# Swaps in a nanobody designed against a DUF6894 domain-containing protein

The target is a DUF6894 domain-containing protein from Mesorhizobium alhagi.

Target sequence: MGQRRFGAMAKYYFDVRDNDVVYPDEDGMEQSSLANVRAEAIQTLAEYVRSTLRDETRHTLRVDVHDEDSRPVLHAVMVFEVEISGPAASGYSQ

Starting nanobody, numbered sequentially along the chain: QVQLVESGGGLVQAGGSLRLSCAASGSTSMIFLRGWYRQAPGKQRELVAAINLRGDIDYADSVKGRFTLSRDNAKNTVYLQMNSLKPEDTAVYYCNVRKRRDYWGQGTQVTVSS

Predicted structure:
């Protein structure tokens, strides 16, 4: 009756890195599959961008996922930047 | 899970001040956004003020210069200082935190009499 590998929840930790700044996930989240872990990692980065980024500088964003034994599971990387182009870049028009 | 405790609402005359507070407990690491929304009768819930993980603060245009959001990380608490209150500020004010999803307080009524 060792069914833990079918539908068993395990706890994962989603540490966010924004360039040189690290935001550790001290609470973690239970997930039932690697696909759910991947989806949660993507959502974590998307929400960080939406809620936090305000400037035009380049951000290399990374989430590193580890399990309860601190073993690496996966990571996701997103590069974010805004470049202003053409006449708007200088404010010359006014 | 995140639990939110709101306080500080009430009745005040126009021109007066109130201070709202919202304490978070439970799983409070990695909160990306904390703040306040409000909803007046018959209107949509709208952002009032929010502070992100880096400490940047966004205000609704209608409250800029009158309301100040601040936080005390040691207490997992955010505060909304509301000065120069107007009757159009009358609404239910909801504490919000966004971790991987939104968590909402039950709301606190603010009523500004003219």
């Amino acid at each position: 009756m060792g069914q833990r590998r079918f539908g068993a929840m395990a706890k994962y930790y989603f540490d966010v890195r924004d360039n040189d700044v690290v935001y550790p996930d001290e609470d973690g989240m239970e997930q039932s599959s690697l696909a759910n872990v991947r989806a949660e990692a993507i959502q974590t980065l998307a929400e960080y961008v939406r809620s936090t980024l305000r400037d035009e500088t380049r951000h290399t964003l990374r989430v590193d996922v580890h399990d309860e034994d601190s073993r690496p599971v996966l990571h996701a990387v997103m590069v974010f930047e805004v470049e202003i182009s053409g006449p708007a870049a200088s404010g010359y028009s006014q | 899970q995140v639990q939110l405790v709101e306080s500080g609402g009430g009745l005040v005359q126009a021109g007066g001040s109130l201070r709202l507070s919202c304490a978070a407990s439970g799983s409070t690491s990695m909160i990306f956004l904390r703040g306040w929304y409000r909803q007046a009768p018959g209107k949509q819930r709208e952002l009032v003020a929010a502070i992100n993980l880096r400490g940047d603060i966004d205000y609704a245009d209608s409250v800029k210069g009158r309301f100040t959001l601040s936080r005390d990380n040691a207490k997992n608490t955010v505060y909304l200082q509301m000065n120069s209150l107007k009757p159009e500020d009358t609404a239910v004010y909801y504490c919000n935190v966004r971790k991987r999803r939104d968590y909402w307080g039950q709301g606190t009524q603010v009523t500004v009499s003219s």

All structures and outcomes here are computed rather than measured, and real binding may differ.

## Trial 1: Arg54 to Ile

Swapping the binder's Arg54, in CDR2, to Ile sharply decreases predicted affinity. The arginine rests against target Thr52 and forms a salt bridge with target Asp55, whereas the variant cannot be placed reliably on the target. A short, nonpolar side chain may be a poor substitute here. The starting design is kept.

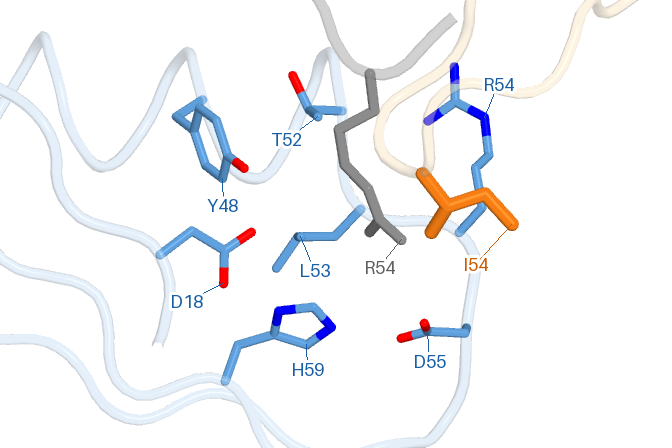
Arg54 to Ile, overlaid on the earlier pose near target Thr52 and Asp55, with the old side chain gray, the new one orange and target residues blue. Only one of the repeated predictions is pictured each time, with dashes for its possible hydrogen bonds; the text follows the consensus of the predictions, so the two can differ.

## Trial 2: Ser27 to Ile

With the binder's Ser27, in CDR1, changed to Ile, the design ranks far worse. The serine lies against target Asp27, but the variant has no dependable modelled position, so contacts cannot explain the loss. The starting design remains the best design so far.

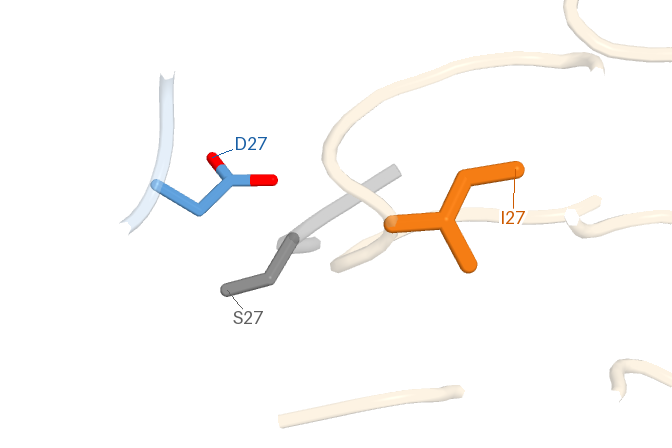
Ser27 to Ile, overlaid on the earlier pose beside target Asp27.

## Trial 3: Met30 to Leu and Leu33 to Arg

Together, the CDR1 swaps Met30 to Leu and Leu33 to Arg increase predicted affinity. Leu30 keeps the methionine's contacts with target Val16, Tyr23, Pro24 and Asp25, and its less flexible side chain may suit this partly hydrophobic patch. Position 33 gives up contact with target Ser51 and brings a positive charge near target Arg54, while binder Arg100 leaves target Met29. These contacts show no obvious gain, and neither swap can be credited alone. Both are carried forward.

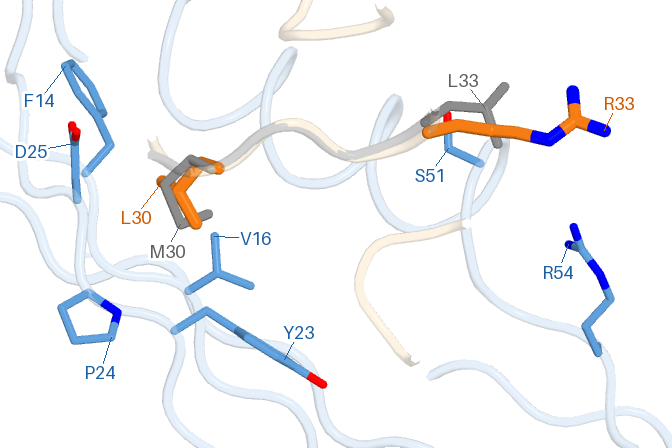
Met30 to Leu and Leu33 to Arg, with target Val16, Tyr23, Pro24, Asp25, Ser51 and Arg54.

## Trial 4: Leu30 to Phe

Replacing the binder's new Leu30 with Phe is predicted to be strongly deleterious. The ring still meets target Val16, Tyr23 and Asp25 and reaches Phe14, but loses Pro24. Binder Arg100 also regains target Met29. Despite the added contacts, the patch seems to accommodate an aliphatic side chain better than a bulky ring. Leu30 stays.

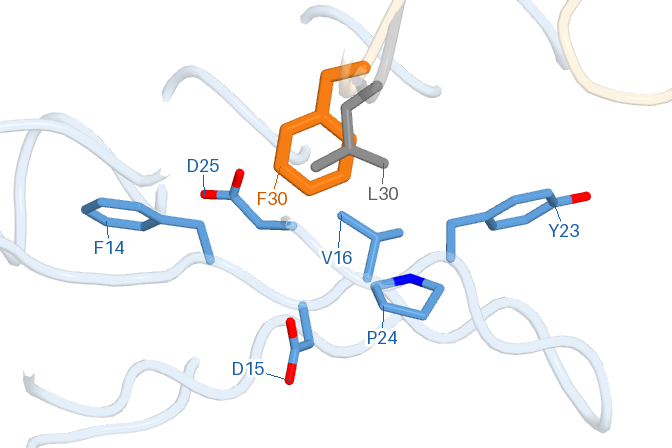
Leu30 to Phe among target Phe14, Val16, Tyr23, Pro24 and Asp25.

## Trial 5: Leu53 to Ile

The modelled interaction gets stronger when the binder's Leu53, in CDR2, becomes Ile. Both isomers sit against target Tyr23 and Tyr48, and elsewhere binder Arg98 loses its packing against target Glu47. The contacts do not explain the gain, though branching closer to the backbone may fit the aromatic rings better. Ile53 joins Leu30 and Arg33 in the best design so far.

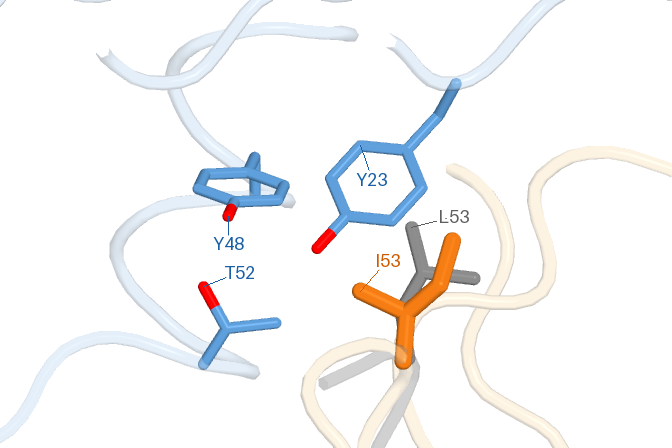
Leu53 to Ile beside target Tyr23, Tyr48 and Thr52.

## Trial 6: Ile53 to Val and Ile57 to Phe

Changing Ile53 to Val and Ile57 to Phe, both in CDR2, leaves the ranking about the same. The shorter valine keeps target Tyr23 but no longer reaches Tyr48. Ile57 only grazes target Arg54, and Phe57 has no consistent partner. Binder Arg100 gains packing against target Thr44, which might offset the loss. Neither swap is kept.

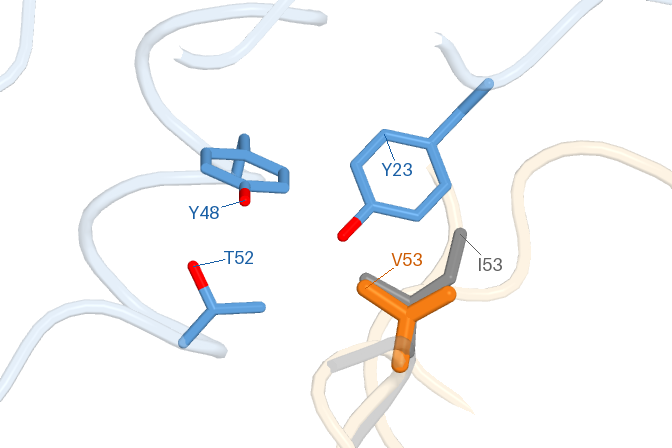
Ile53 to Val beside target Tyr23, Tyr48 and Thr52.

## Trial 7: Asp58 to Leu

The CDR2 swap Asp58 to Leu is predicted to be neutral. It removes a salt bridge to target Arg54 without adding a lasting contact, and binder Asp56 loses that arginine too. The salt bridge therefore appears to contribute little, as is common for charge pairs exposed to water. Asp58 is retained.

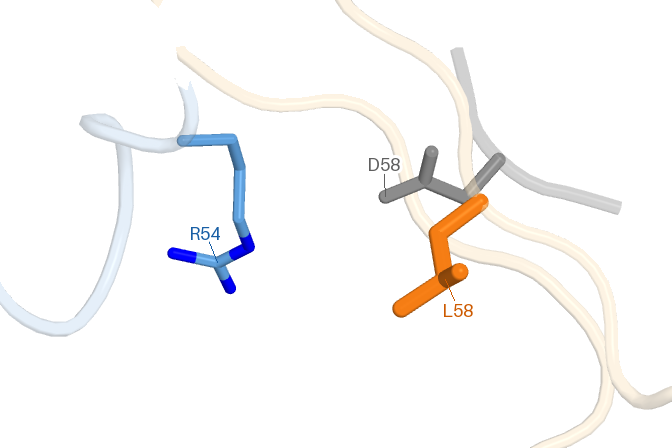
Asp58 to Leu near target Arg54.

## Trial 8: Asn52 to Leu and Ile53 to Trp

Predicted affinity falls steeply when the binder's Asn52 becomes Leu and Ile53 becomes Trp, and the modelled arrangement is uncertain. Asn52 hydrogen-bonds to the backbone of target Thr52, which a leucine side chain cannot do. Tryptophan may also be too large for the space Ile53 occupies by target Tyr23 and Tyr48. Either swap could be responsible, and both are dropped.

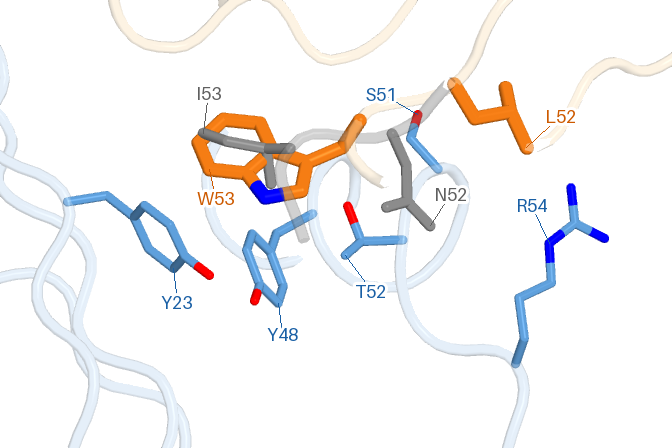
Asn52 to Leu and Ile53 to Trp, with target Tyr23, Tyr48 and Thr52.

## Trial 9: Ser27 to Tyr and Asp102 to Ala

Ser27 to Tyr, combined with Asp102 to Ala in CDR3, barely changes predicted affinity. The tyrosine only brushes target Asp27, and binder Ser29 loses hydrogen bonds to target Asp25 and the backbone of Asp27. Alanine removes a salt bridge to target Arg50, but binder Arg98 gains one with target Glu47, perhaps compensating. Since a large ring is tolerated at position 27, bulk alone is unlikely to explain the Ile result. Neither swap is adopted.

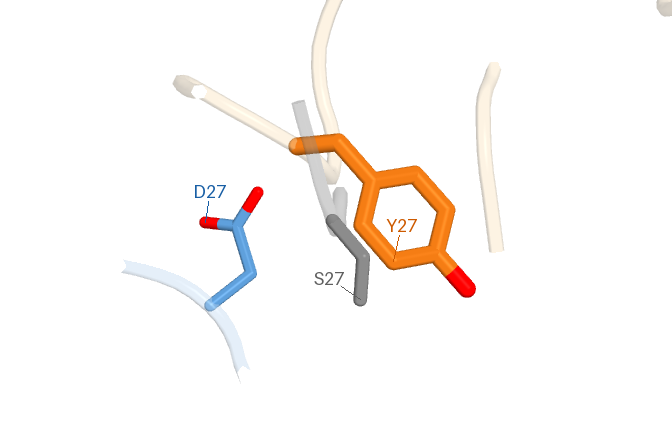
Ser27 to Tyr beside target Asp27.

## Trial 10: Leu30 to Lys and Asp58 to Glu

The design ranks worse with Leu30 changed to Lys and Asp58 to Glu. The lysine hydrogen-bonds to the backbone of target Phe14 and touches Pro24 and Asp25, but gives up Val16 and Tyr23. Glu58 makes only marginal contact with target Arg54, and binder Arg100 loses its hydrogen bond to target Thr44. Because removing the Asp58 salt bridge was neutral in trial 7, the lost hydrophobic contact at position 30 is the likelier cause. Both swaps are set aside.

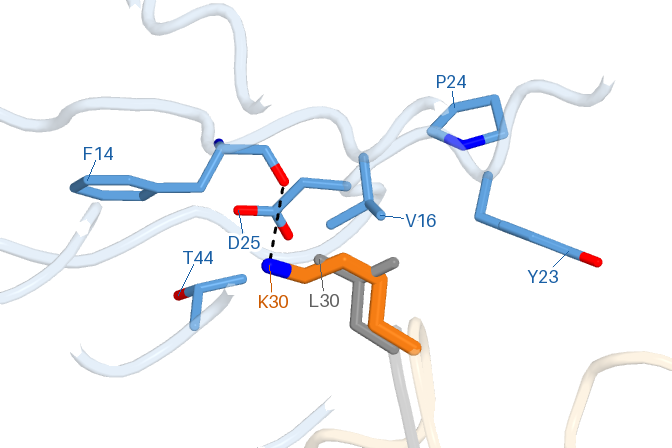
Leu30 to Lys among target Phe14, Val16, Tyr23, Pro24 and Asp25.

## Trial 11: Ser27 to Thr

Thr in place of the binder's Ser27 leaves the modelled interaction essentially unchanged. The new side chain hydrogen-bonds to target Asp27, as does binder Thr28, while binder Ser29 loses a hydrogen bond to the same aspartate. The loop seems to redistribute its bonds with no net gain. Threonine branches as isoleucine does, so branching alone does not explain trial 2 either. Ser27 stays.

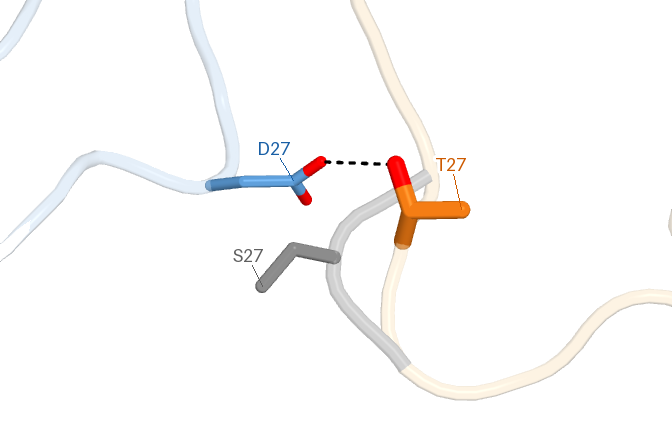
Ser27 to Thr beside target Asp27.

## Trial 12: Gly26 to Ala and Ser27 to Ala

Alanines at both Gly26 and Ser27 of the binder are predicted to be neutral. Position 26 skims target Asp27 before and after, and position 27 goes from close to faint contact with it. The serine hydroxyl thus appears dispensable. The best design so far is unchanged.

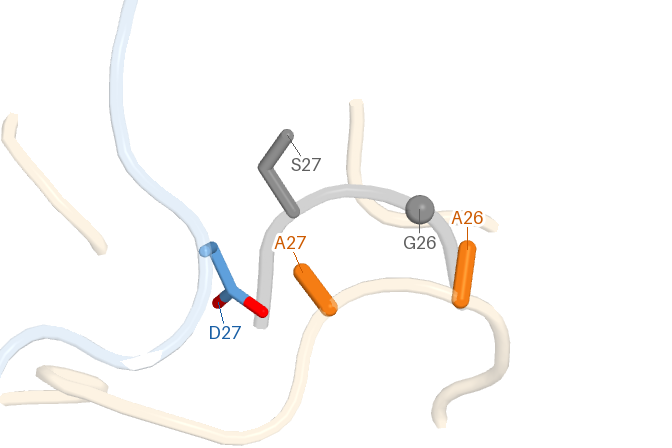
Gly26 to Ala and Ser27 to Ala near target Asp27.

## Trial 13: Leu30 to Phe and Asp58 to Pro

Pairing Leu30 to Phe with Asp58 to Pro greatly decreases predicted affinity. Leu30 meets target Val16, Tyr23 and Asp25, and Asp58 pairs with target Arg54, but the variant yields no trustworthy complex. Phe30 was strongly deleterious alone in trial 4 and may suffice to explain this. Proline could also distort the binder's backbone, though its effect is not isolated. Neither is kept.

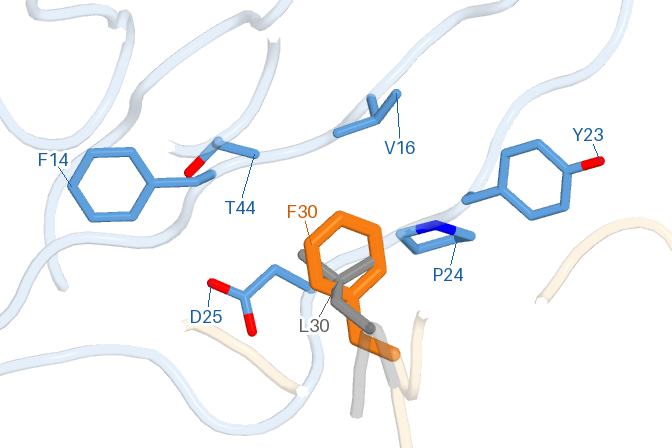
Leu30 to Phe with target Phe14, Val16, Tyr23 and Asp25.

## Trial 14: Arg54 to Tyr

The modelled interaction gets much weaker when the binder's Arg54 becomes Tyr. In the best design so far, the arginine lies along target Thr52 and Leu53, without its earlier salt bridge to Asp55. Tyrosine keeps Thr52, loses Leu53 and adds hydrogen bonds to target Asp18 and Tyr48, so the contacts hardly account for the drop. Both Ile and Tyr lack arginine's positive charge and flexibility, which may matter near the target's acidic residues. Arg54 remains.

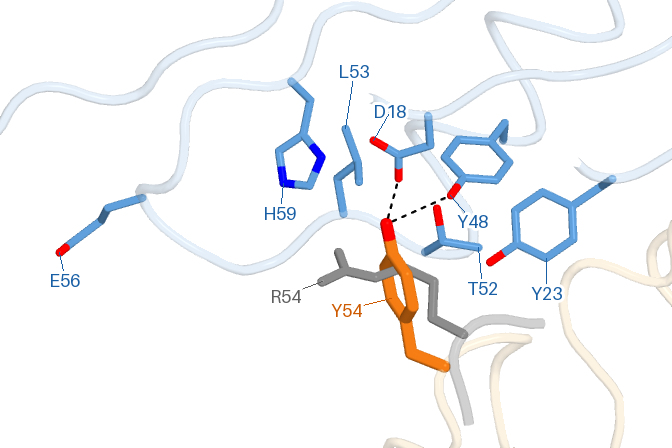
Arg54 to Tyr among target Asp18, Tyr48, Thr52 and Leu53.

## Trial 15: Ser29 to Glu and Asn52 to Asp

With Ser29 changed to Glu and Asn52 to Asp, the binder ranks far worse. Ser29 hydrogen-bonds to target Asp25 and Asp27 and to the backbone of Glu26 and Asp27. Glutamate keeps only the bond from its own backbone and sets a negative charge beside target Asp27. Asp52 still touches target Thr52 but loses the bond to its backbone, which binder Arg54 now makes. Repulsion from the acidic loop is a plausible cause, although the swaps are not separated. Both are discarded.

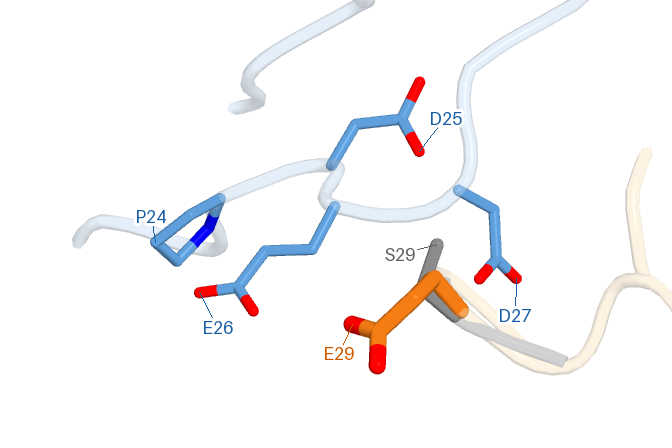
Ser29 to Glu beside target Asp25, Glu26 and Asp27.

## Trial 16: Thr28 to Ser and Ser29 to Gly

The CDR1 swaps Thr28 to Ser and Ser29 to Gly are predicted to be deleterious together. Both positions keep their backbone hydrogen bonds to target Asp27, but glycine has no side chain to engage the acidic loop. Binder Ser27 also loses target Asp27, and binder Asn52 loses its hydrogen bond to target Thr52. The missing hydroxyl at position 29 probably contributes, perhaps along with a looser CDR1. Thr28 and Ser29 stay.

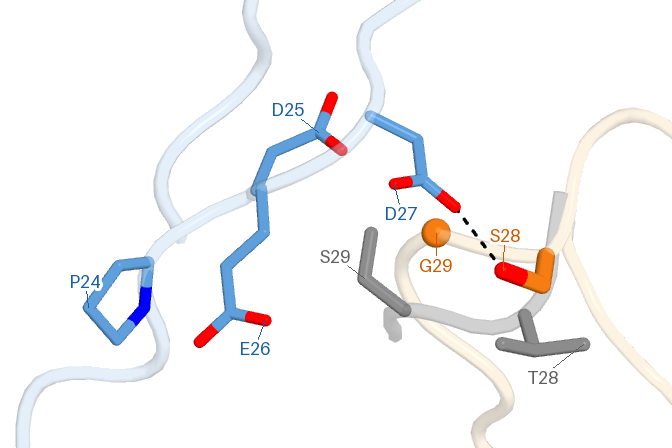
Thr28 to Ser and Ser29 to Gly beside target Asp25, Glu26 and Asp27.

## Trial 17: Arg100 to Ser

Shortening the binder's Arg100, in CDR3, to Ser decreases predicted affinity. The arginine touches target Met29, forms a salt bridge with Glu40 and hydrogen-bonds to Thr44. Serine keeps the backbone bond to target Gln43 and hydrogen-bonds to Glu40, but loses the rest. Both reach and positive charge seem useful against this helix. Arg100 is retained.

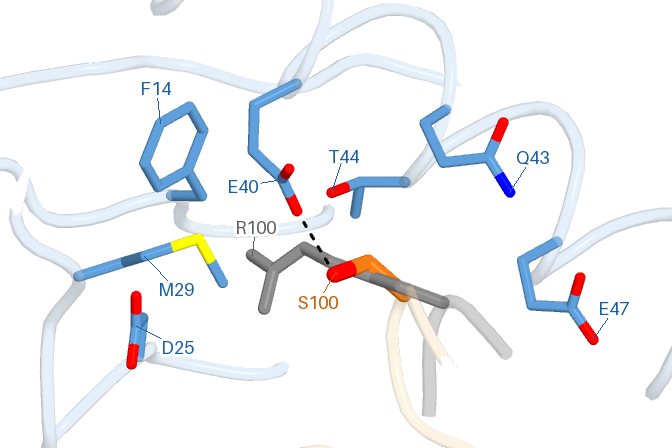
Arg100 to Ser with target Met29, Glu40, Gln43 and Thr44.

## The best design and what the predictions favor

The best design overall comes from trial 5 and carries Met30 to Leu, Leu33 to Arg and Leu53 to Ile. It ranks far better than the start, and its interface is predicted with confidence.

Final sequence: QVQLVESGGGLVQAGGSLRLSCAASGSTSLIFRRGWYRQAPGKQRELVAAINIRGDIDYADSVKGRFTLSRDNAKNTVYLQMNSLKPEDTAVYYCNVRKRRDYWGQGTQVTVSS

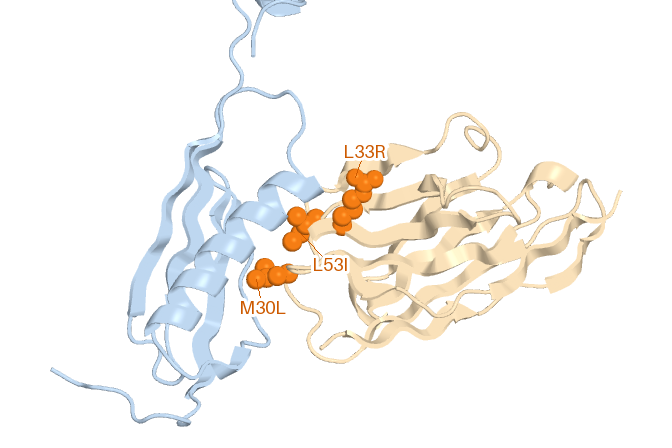
The whole final complex, with the target pale blue, the binder pale orange and side chains that differ from the start as orange spheres.

The predictions favor medium-sized aliphatic side chains on the target's hydrophobic surface: binder Leu30 against target Val16 and Tyr23, and binder Ile53 against target Tyr23 and Tyr48. Binder Phe32 also lies against target Thr44, Glu47 and Tyr48, but is untested. The contribution of binder Arg33 is unresolved.

Around this surface, the favored design has a small hydroxyl at binder position 29 for the target's Asp25 to Asp27 loop, and an amide at binder position 52 for the backbone of target Thr52. Both preferences rest on paired swaps. Single swaps support the arginines at binder positions 54 and 100, the latter paired with target Glu40. The salt bridge from binder Asp58 appears optional, and binder position 27 accepts several residues.

The predictions argue against Phe at binder position 30, Ile at 27, Ile or Tyr at 54 and Ser at 100. With less certainty, they also disfavor Lys at 30, Trp at 53, Glu or Gly at 29 and Leu or Asp at 52.